# Shaping a minibinder for a ubiquitin-like domain

An exposed β-sheet is an awkward thing for helices to grip: greasy patches lie beside charged side chains and backbone groups that need hydrogen bonds. That is the problem facing this 93-residue minibinder against a ubiquitin-like domain-containing protein from Emiliania huxleyi.

Target: MGCTIAVKVVDQDGREDAYIVEMDNSLAPMTDQYCHTRGIGDSSRSTLRFLFDGERVNSHQTPRMLELEDGDCIDVMTEQLGGVEYGSRGDHGADQYSIHTYLP

Starting binder: SLKEQFDEIRERMIELAQKFLNMMVKKGYSEEDIQTFLSGFVDIMKVFSEAKKKSKEGDDPFEVLEEAMKDTSPKTKEAFKKLLEIMKKVLSQ

Structure prediction before any mutation:
Amino acid sequence: MGCTIAVKVVDQDGREDAYIVEMDNSLAPMTDQYCHTRGIGDSSRSTLRFLFDGERVNSHQTPRMLELEDGDCIDVMTEQLGGVEYGSRGDHGADQYSIHTYLP
Amino acid sequence: SLKEQFDEIRERMIELAQKFLNMMVKKGYSEEDIQTFLSGFVDIMKVFSEAKKKSKEGDDPFEVLEEAMKDTSPKTKEAFKKLLEIMKKVLSQ
């Protein structure tokens, strides 16, 4: 007997994707399905951040850990890649792929 | 108790939605159609959850749910009404 809930993922444009998720399972299957549905490949997945109540949702977390209820919305944000970003680059430059590519 | 009655109805609603989803996948419905179904179901479950929170002991759960539907969009109201009709039949068996 698994307990489930019905939730939505809402992007920055207000587009919604709906899911029925297991209360005690990680949210990884939901985020995987989101990428599949949206045609987001593995290389682009690192640009996504899922948020609930302003806090990042990690792939190991469950709906029970986040206290999700039926009808709750999880926000998804997309970071832009390939652009030039000016500003502080302290320890940010230690990232081996994105910072290196970004800076040239 | 009333909360337990809501929980039983909720459990049946989820079971029916999952069976319908499985049928849609097996019959090859598009991802767009499946998302349209799921989106409407999530809207219904939000109304259900809010109705449960407002309910009081002694209330009839179906009457509470029918009242809650009055404040929803026409699309959600029609879908929820159809689902409740199915639930009444299933629970009466």

All structures and binding effects here are computed, not measured. Each step makes swaps in the parent, the best binder so far, which stays in place unless a variant beats it.

## R10N/L38W

Q: Binder Arg10 bonds to target Thr4's backbone and pairs with Asp70; binder Leu38 rests on target Ala18 and Ile20. Does R10N/L38W mature affinity?

A: No, predicted affinity erodes sharply. No reliable pose emerges. Losing the salt bridge, crowding the sheet with tryptophan, or both could be responsible.

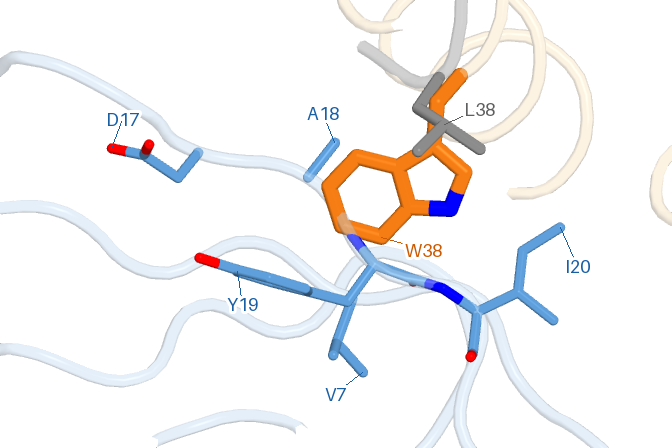
L38W near target Ala18 and Ile20, with the old side chain gray, the new one orange and target residues blue. Only one of the repeated predictions is pictured each time, with dashes for its possible hydrogen bonds; the discussion ignores those that don't recur across predictions.

## V42Q/K46P

Q: Binder Val42 covers target Ala6, Val7 and Lys8; binder Lys46 meets target Gly71. Is V42Q/K46P at least as good as the parent?

A: No, it is predicted to fall far short. Its placement is uncertain. Glutamine may bury a polar group, and proline may distort helix 2.

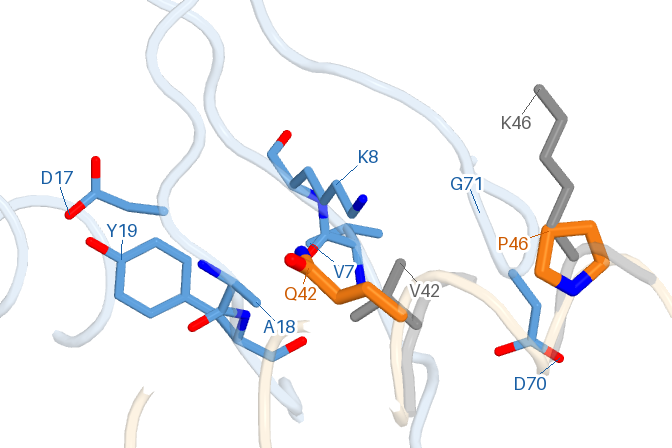
V42Q/K46P near target Val7, Lys8 and Gly71.

## F41W/M45Y

Q: Binder Phe41 touches target Ala6 and Ile20; binder Met45 touches target Ala6 and Asp70. F41W/M45Y: good idea or bad?

A: Bad; modelled binding drops steeply. Tyr45 keeps its neighbours, but Trp41 disengages and the binder shifts. Its Ser49 gains a hydrogen bond to target Asp70, while its Gln35 loses one to target Ala18 and its Leu38 leaves target Ile20. The larger rings probably fit poorly.

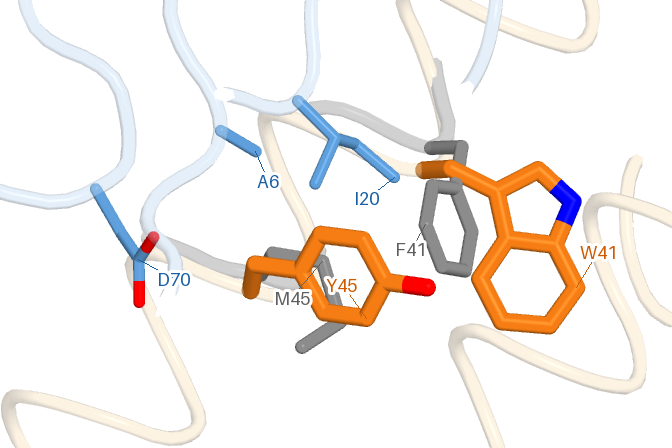
F41W/M45Y near target Ala6, Ile20 and Asp70.

## Q18I/Q35I

Q: Binder Gln18 grazes target Ile20; binder Gln35 lies against target Asp17 and Ala18, bonding to the latter's backbone. Is Q18I/Q35I affinity-maturing?

A: No, computed affinity falls heavily. No dependable pose is found. Isoleucine's side chain cannot hydrogen-bond, which may matter at position 35.

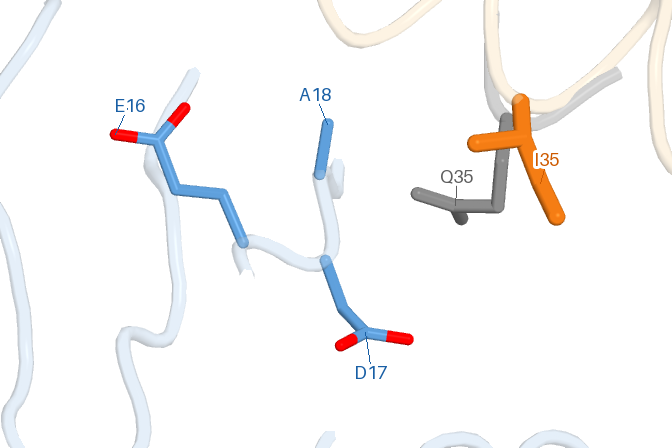
Q35I near target Glu16, Asp17 and Ala18.

## E11S/N22Q

Q: In helix 1, binder Glu11 brushes target Met1, and binder Asn22 has no regular partner. Does E11S/N22Q clear the parent's bar?

A: Yes, it surpasses the parent in prediction and replaces it. Ser11 sits free, while Gln22 reaches target Ile99. Glutamine's extra length may help, though neither swap is tested alone.

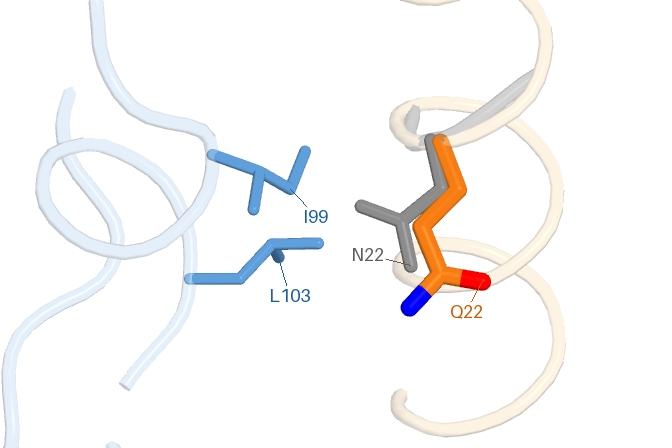
N22Q near target Ile99 and Leu103.

## R10M/S49N/K88A

Q: Binder Arg10 holds target Thr4 and Asp70, binder Ser49 skims that aspartate, and binder Lys88 lies off the interface. Is R10M/S49N/K88A a good idea?

A: Yes, predicted affinity rises, and all three swaps carry forward. Met10 leans on target Asp70, Asn49 hydrogen-bonds to target Glu69, and Ala88 stays uninvolved. Binder Ile14 settles onto target Thr4, Ile5 and Ile20, although binder Phe41 leaves that last residue. These gains plausibly outweigh the lost salt bridge.

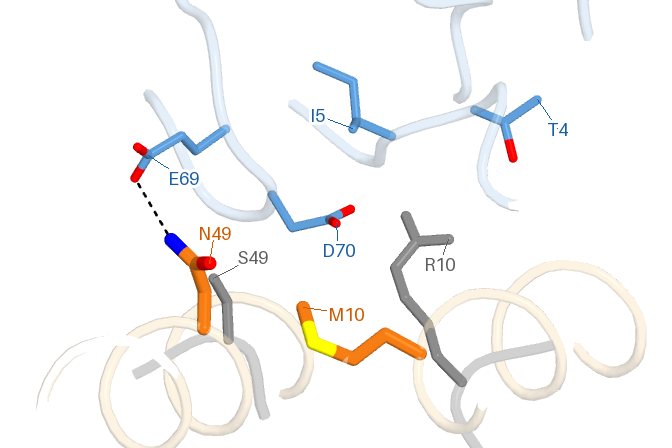
R10M/S49N near target Thr4, Glu69 and Asp70.

## I14M/K46R

Q: Binder Ile14 covers target Thr4, Ile5 and Ile20; binder Lys46 meets target Gly71. Does I14M/K46R mature affinity?

A: Yes, modelled affinity improves, making this the parent. Met14 adds target Ala6 to the old contacts, and Arg46 stays on target Gly71. Flexible methionine may follow the sheet more closely, though arginine could contribute.

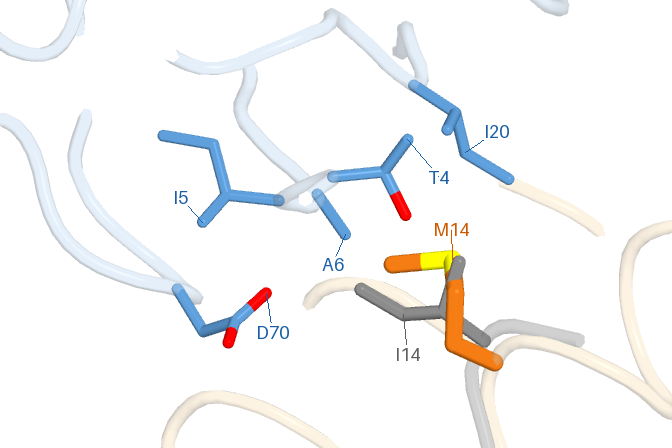
I14M near target Thr4, Ile5, Ala6 and Ile20.

## E31T/L38F/R46K

Q: Binder Glu31 hydrogen-bonds to target Thr37 and Tyr97, binder Leu38 now spans target Ala18, Tyr19, Ile20 and Tyr102, and binder Arg46 meets target Gly71. Does E31T/L38F/R46K measure up?

A: No, it falls far short in prediction. Thr31 touches target Tyr97 without either bond, Phe38 keeps only target Ala18 and Ile20, and Lys46 retains its partner. Neighbouring binder residues lose contacts with target Ile99, Tyr102 and Leu103, though binder Ile34 picks up the isoleucine. Lost bonds or added bulk may loosen this region.

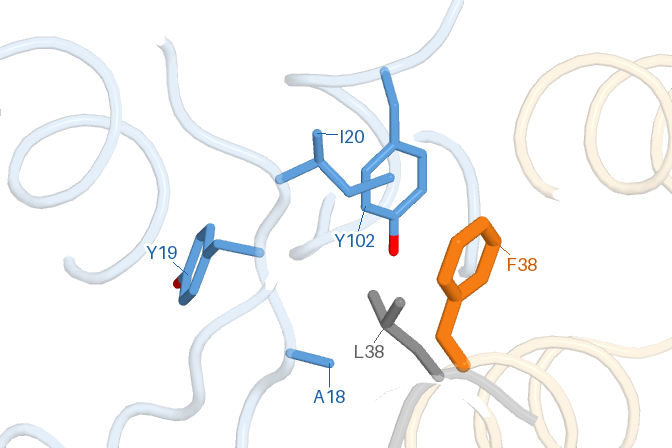
L38F near target Ala18, Tyr19, Ile20 and Tyr102.

## E31R/E32D/L38P

Q: Binder Glu31 and Leu38 hold those same partners, while binder Glu32 has none. E31R/E32D/L38P: good or bad?

A: Bad; predicted binding plunges. The pose moves, leaving Arg31 grazing target Gln33, Asp32 free and Pro38 on target Ile99. Other contacts with the target's C-terminal stretch disappear. Proline probably disrupts helix 2, and the charge reversal may add harm.

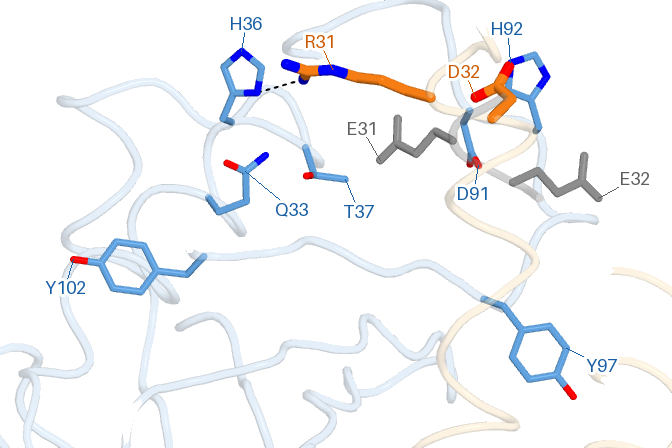
E31R/E32D near target Gln33, Thr37 and Tyr97.

## M14D/Q18A

Q: Binder Met14 covers target Thr4 through Ala6 and Ile20; binder Gln18 meets target Ile20 and Leu103. Is M14D/Q18A affinity-maturing?

A: No, computed affinity erodes. Asp14 holds only target Thr4 and sits near negative Asp70, while Ala18 on the binder scarcely reaches its partners. Binder Arg46 also nears positive target Lys8. Thinner packing and repulsion are likely costs.

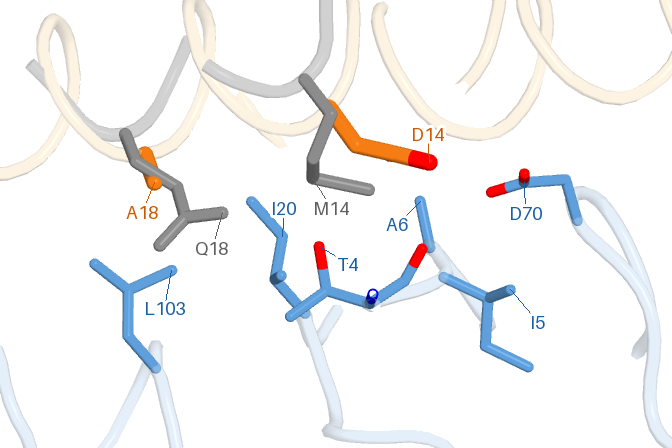
M14D/Q18A near target Thr4, Ile20, Asp70 and Leu103.

## L21V/S30V/V42I

Q: Binder Leu21 touches target Leu103, binder Ser30 sits free in a loop, and binder Val42 covers target Ala6 through Lys8 and Gly71. Does L21V/S30V/V42I clear the bar?

A: No, it is predicted to miss widely. Val21 keeps its partner, Val30 stays free, and Ile42 adds target Ala18, while binder Gln35 loses target Asp17. Crowding is possible, but these contacts hardly explain so large a loss.

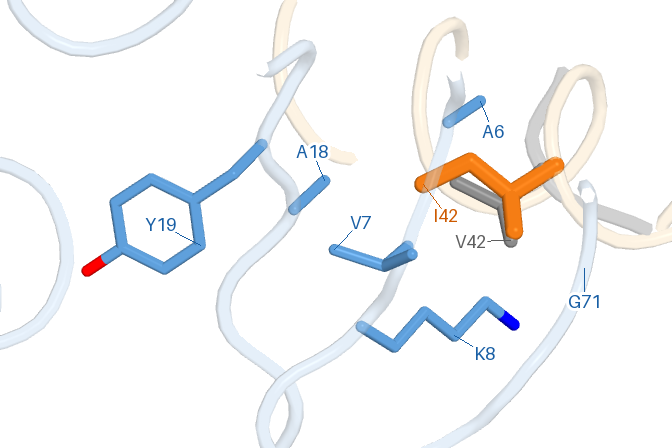
V42I near target Ala6, Lys8 and Ala18.

## E31A/E32Q/I34L

Q: Binder Glu31 bonds to target Thr37 and Tyr97, binder Glu32 is free, and binder Ile34 meets target Tyr102. E31A/E32Q/I34L: good idea or bad?

A: Neither, really; modelled binding holds steady. Ala31 touches target Tyr97 without hydrogen bonds, Leu34 just brushes it, and Gln32 remains free. Those bonds appear dispensable, pointing toward position 38 in the earlier losses involving Glu31.

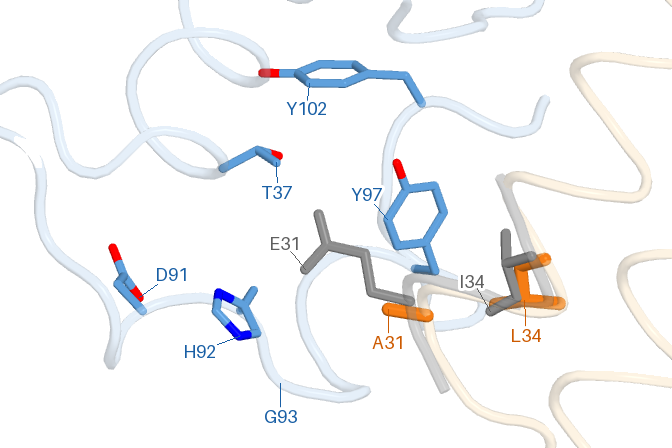
E31A/I34L near target Thr37, Tyr97 and Tyr102.

## L21F/S30L

Q: Binder Leu21 rests on target Leu103, and binder Ser30 has no partner. Does L21F/S30L mature affinity?

A: No, predicted affinity declines. Neither new residue engages, and binder Gln18, Gln22 and Glu31 lose packing against target Leu103, Ile99 and Tyr97, respectively. The rigid ring may displace this stretch.

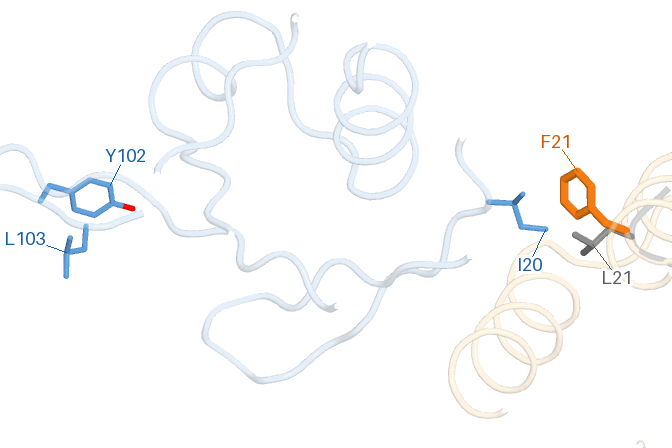
L21F near target Ile20, Tyr102 and Leu103.

## Y29W/Q35K

Q: Binder Tyr29 makes no lasting contact; binder Gln35 touches target Asp17, Ala18 and Tyr102, bonding to the alanine's backbone. Is Y29W/Q35K at least the parent's equal?

A: Yes, it roughly matches in prediction, so the parent stays. Lys35 keeps only target Tyr102, while Trp29 gains a backbone hydrogen bond with target Tyr97. The gain may offset the loss.

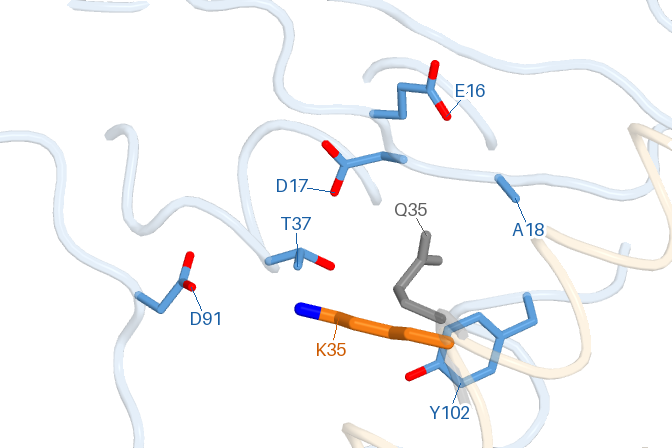
Q35K near target Asp17, Ala18 and Tyr102.

## L38Y/F41M

Q: Binder Leu38 spans target Ala18 through Ile20 and Tyr102; binder Phe41 covers target Ala6 and Ile20. Is L38Y/F41M a good idea?

A: No, expected binding drops sharply. The binder cannot be placed reliably. Tyrosine may be too bulky, like the other rings tried at 38, though losing phenylalanine could also hurt.

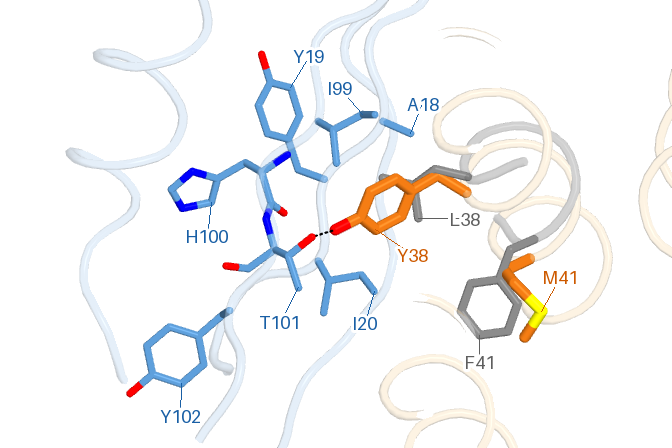
L38Y/F41M near target Ala18, Ile20 and Tyr102.

## S30V/S39N

Q: Binder Ser30 is free, and binder Ser39 hydrogen-bonds to target Lys8. Is S30V/S39N affinity-maturing?

A: No, predicted affinity stays flat. Val30 remains uninvolved, and Asn39 rests against target Lys8 without the bond, suggesting that bond is replaceable.

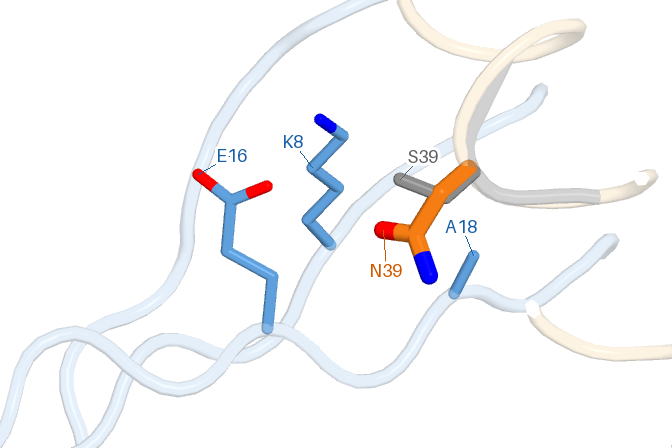
S39N near target Lys8, Glu16 and Ala18.

## What this target wants

The best design carries R10M/E11S/I14M/N22Q/K46R/S49N/K88A. It is predicted to bind far better than the start, with a confidently modelled interface.

Final binder: SLKEQFDEIMSRMMELAQKFLQMMVKKGYSEEDIQTFLSGFVDIMRVFNEAKKKSKEGDDPFEVLEEAMKDTSPKTKEAFKKLLEIMAKVLSQ

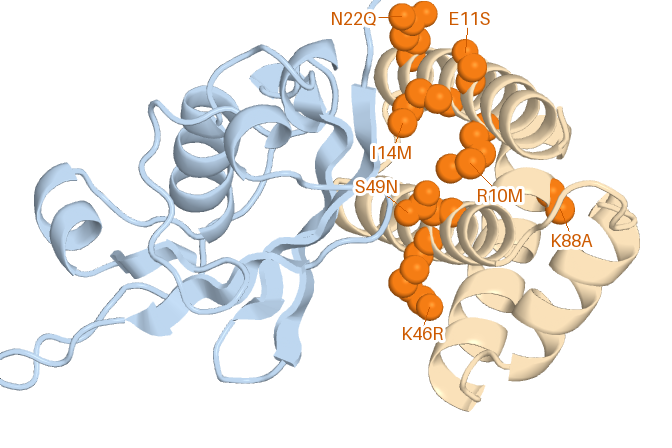
The final complex, with the target pale blue, the binder pale orange and changed side chains as orange spheres.

The predictions favor a closely fitted nonpolar centre: binder Met14, Leu38, Phe41 and Val42 over the sheet around target Ala6, Ala18 and Ile20. On one flank, mid-sized binder Gln18, Leu21 and Gln22 meet target Leu103 and Ile99. On the other, binder Met10 and Met45 lie against target Asp70. Polar partners line the rim: binder Asn49 and Lys53 for target Glu69, binder Asp43 for target Lys8, and binder Lys75 for target Glu16. Binder position 35 seems to suit a long polar side chain, while 31, 32, 34 and 39 tolerate some change.

Because swaps come in groups, individual blame remains an inference. Still, the predictions disfavor proline in helix 2, aromatic rings at 21 or 38, extra bulk at 41, 42 or 45, and negative charge at 14.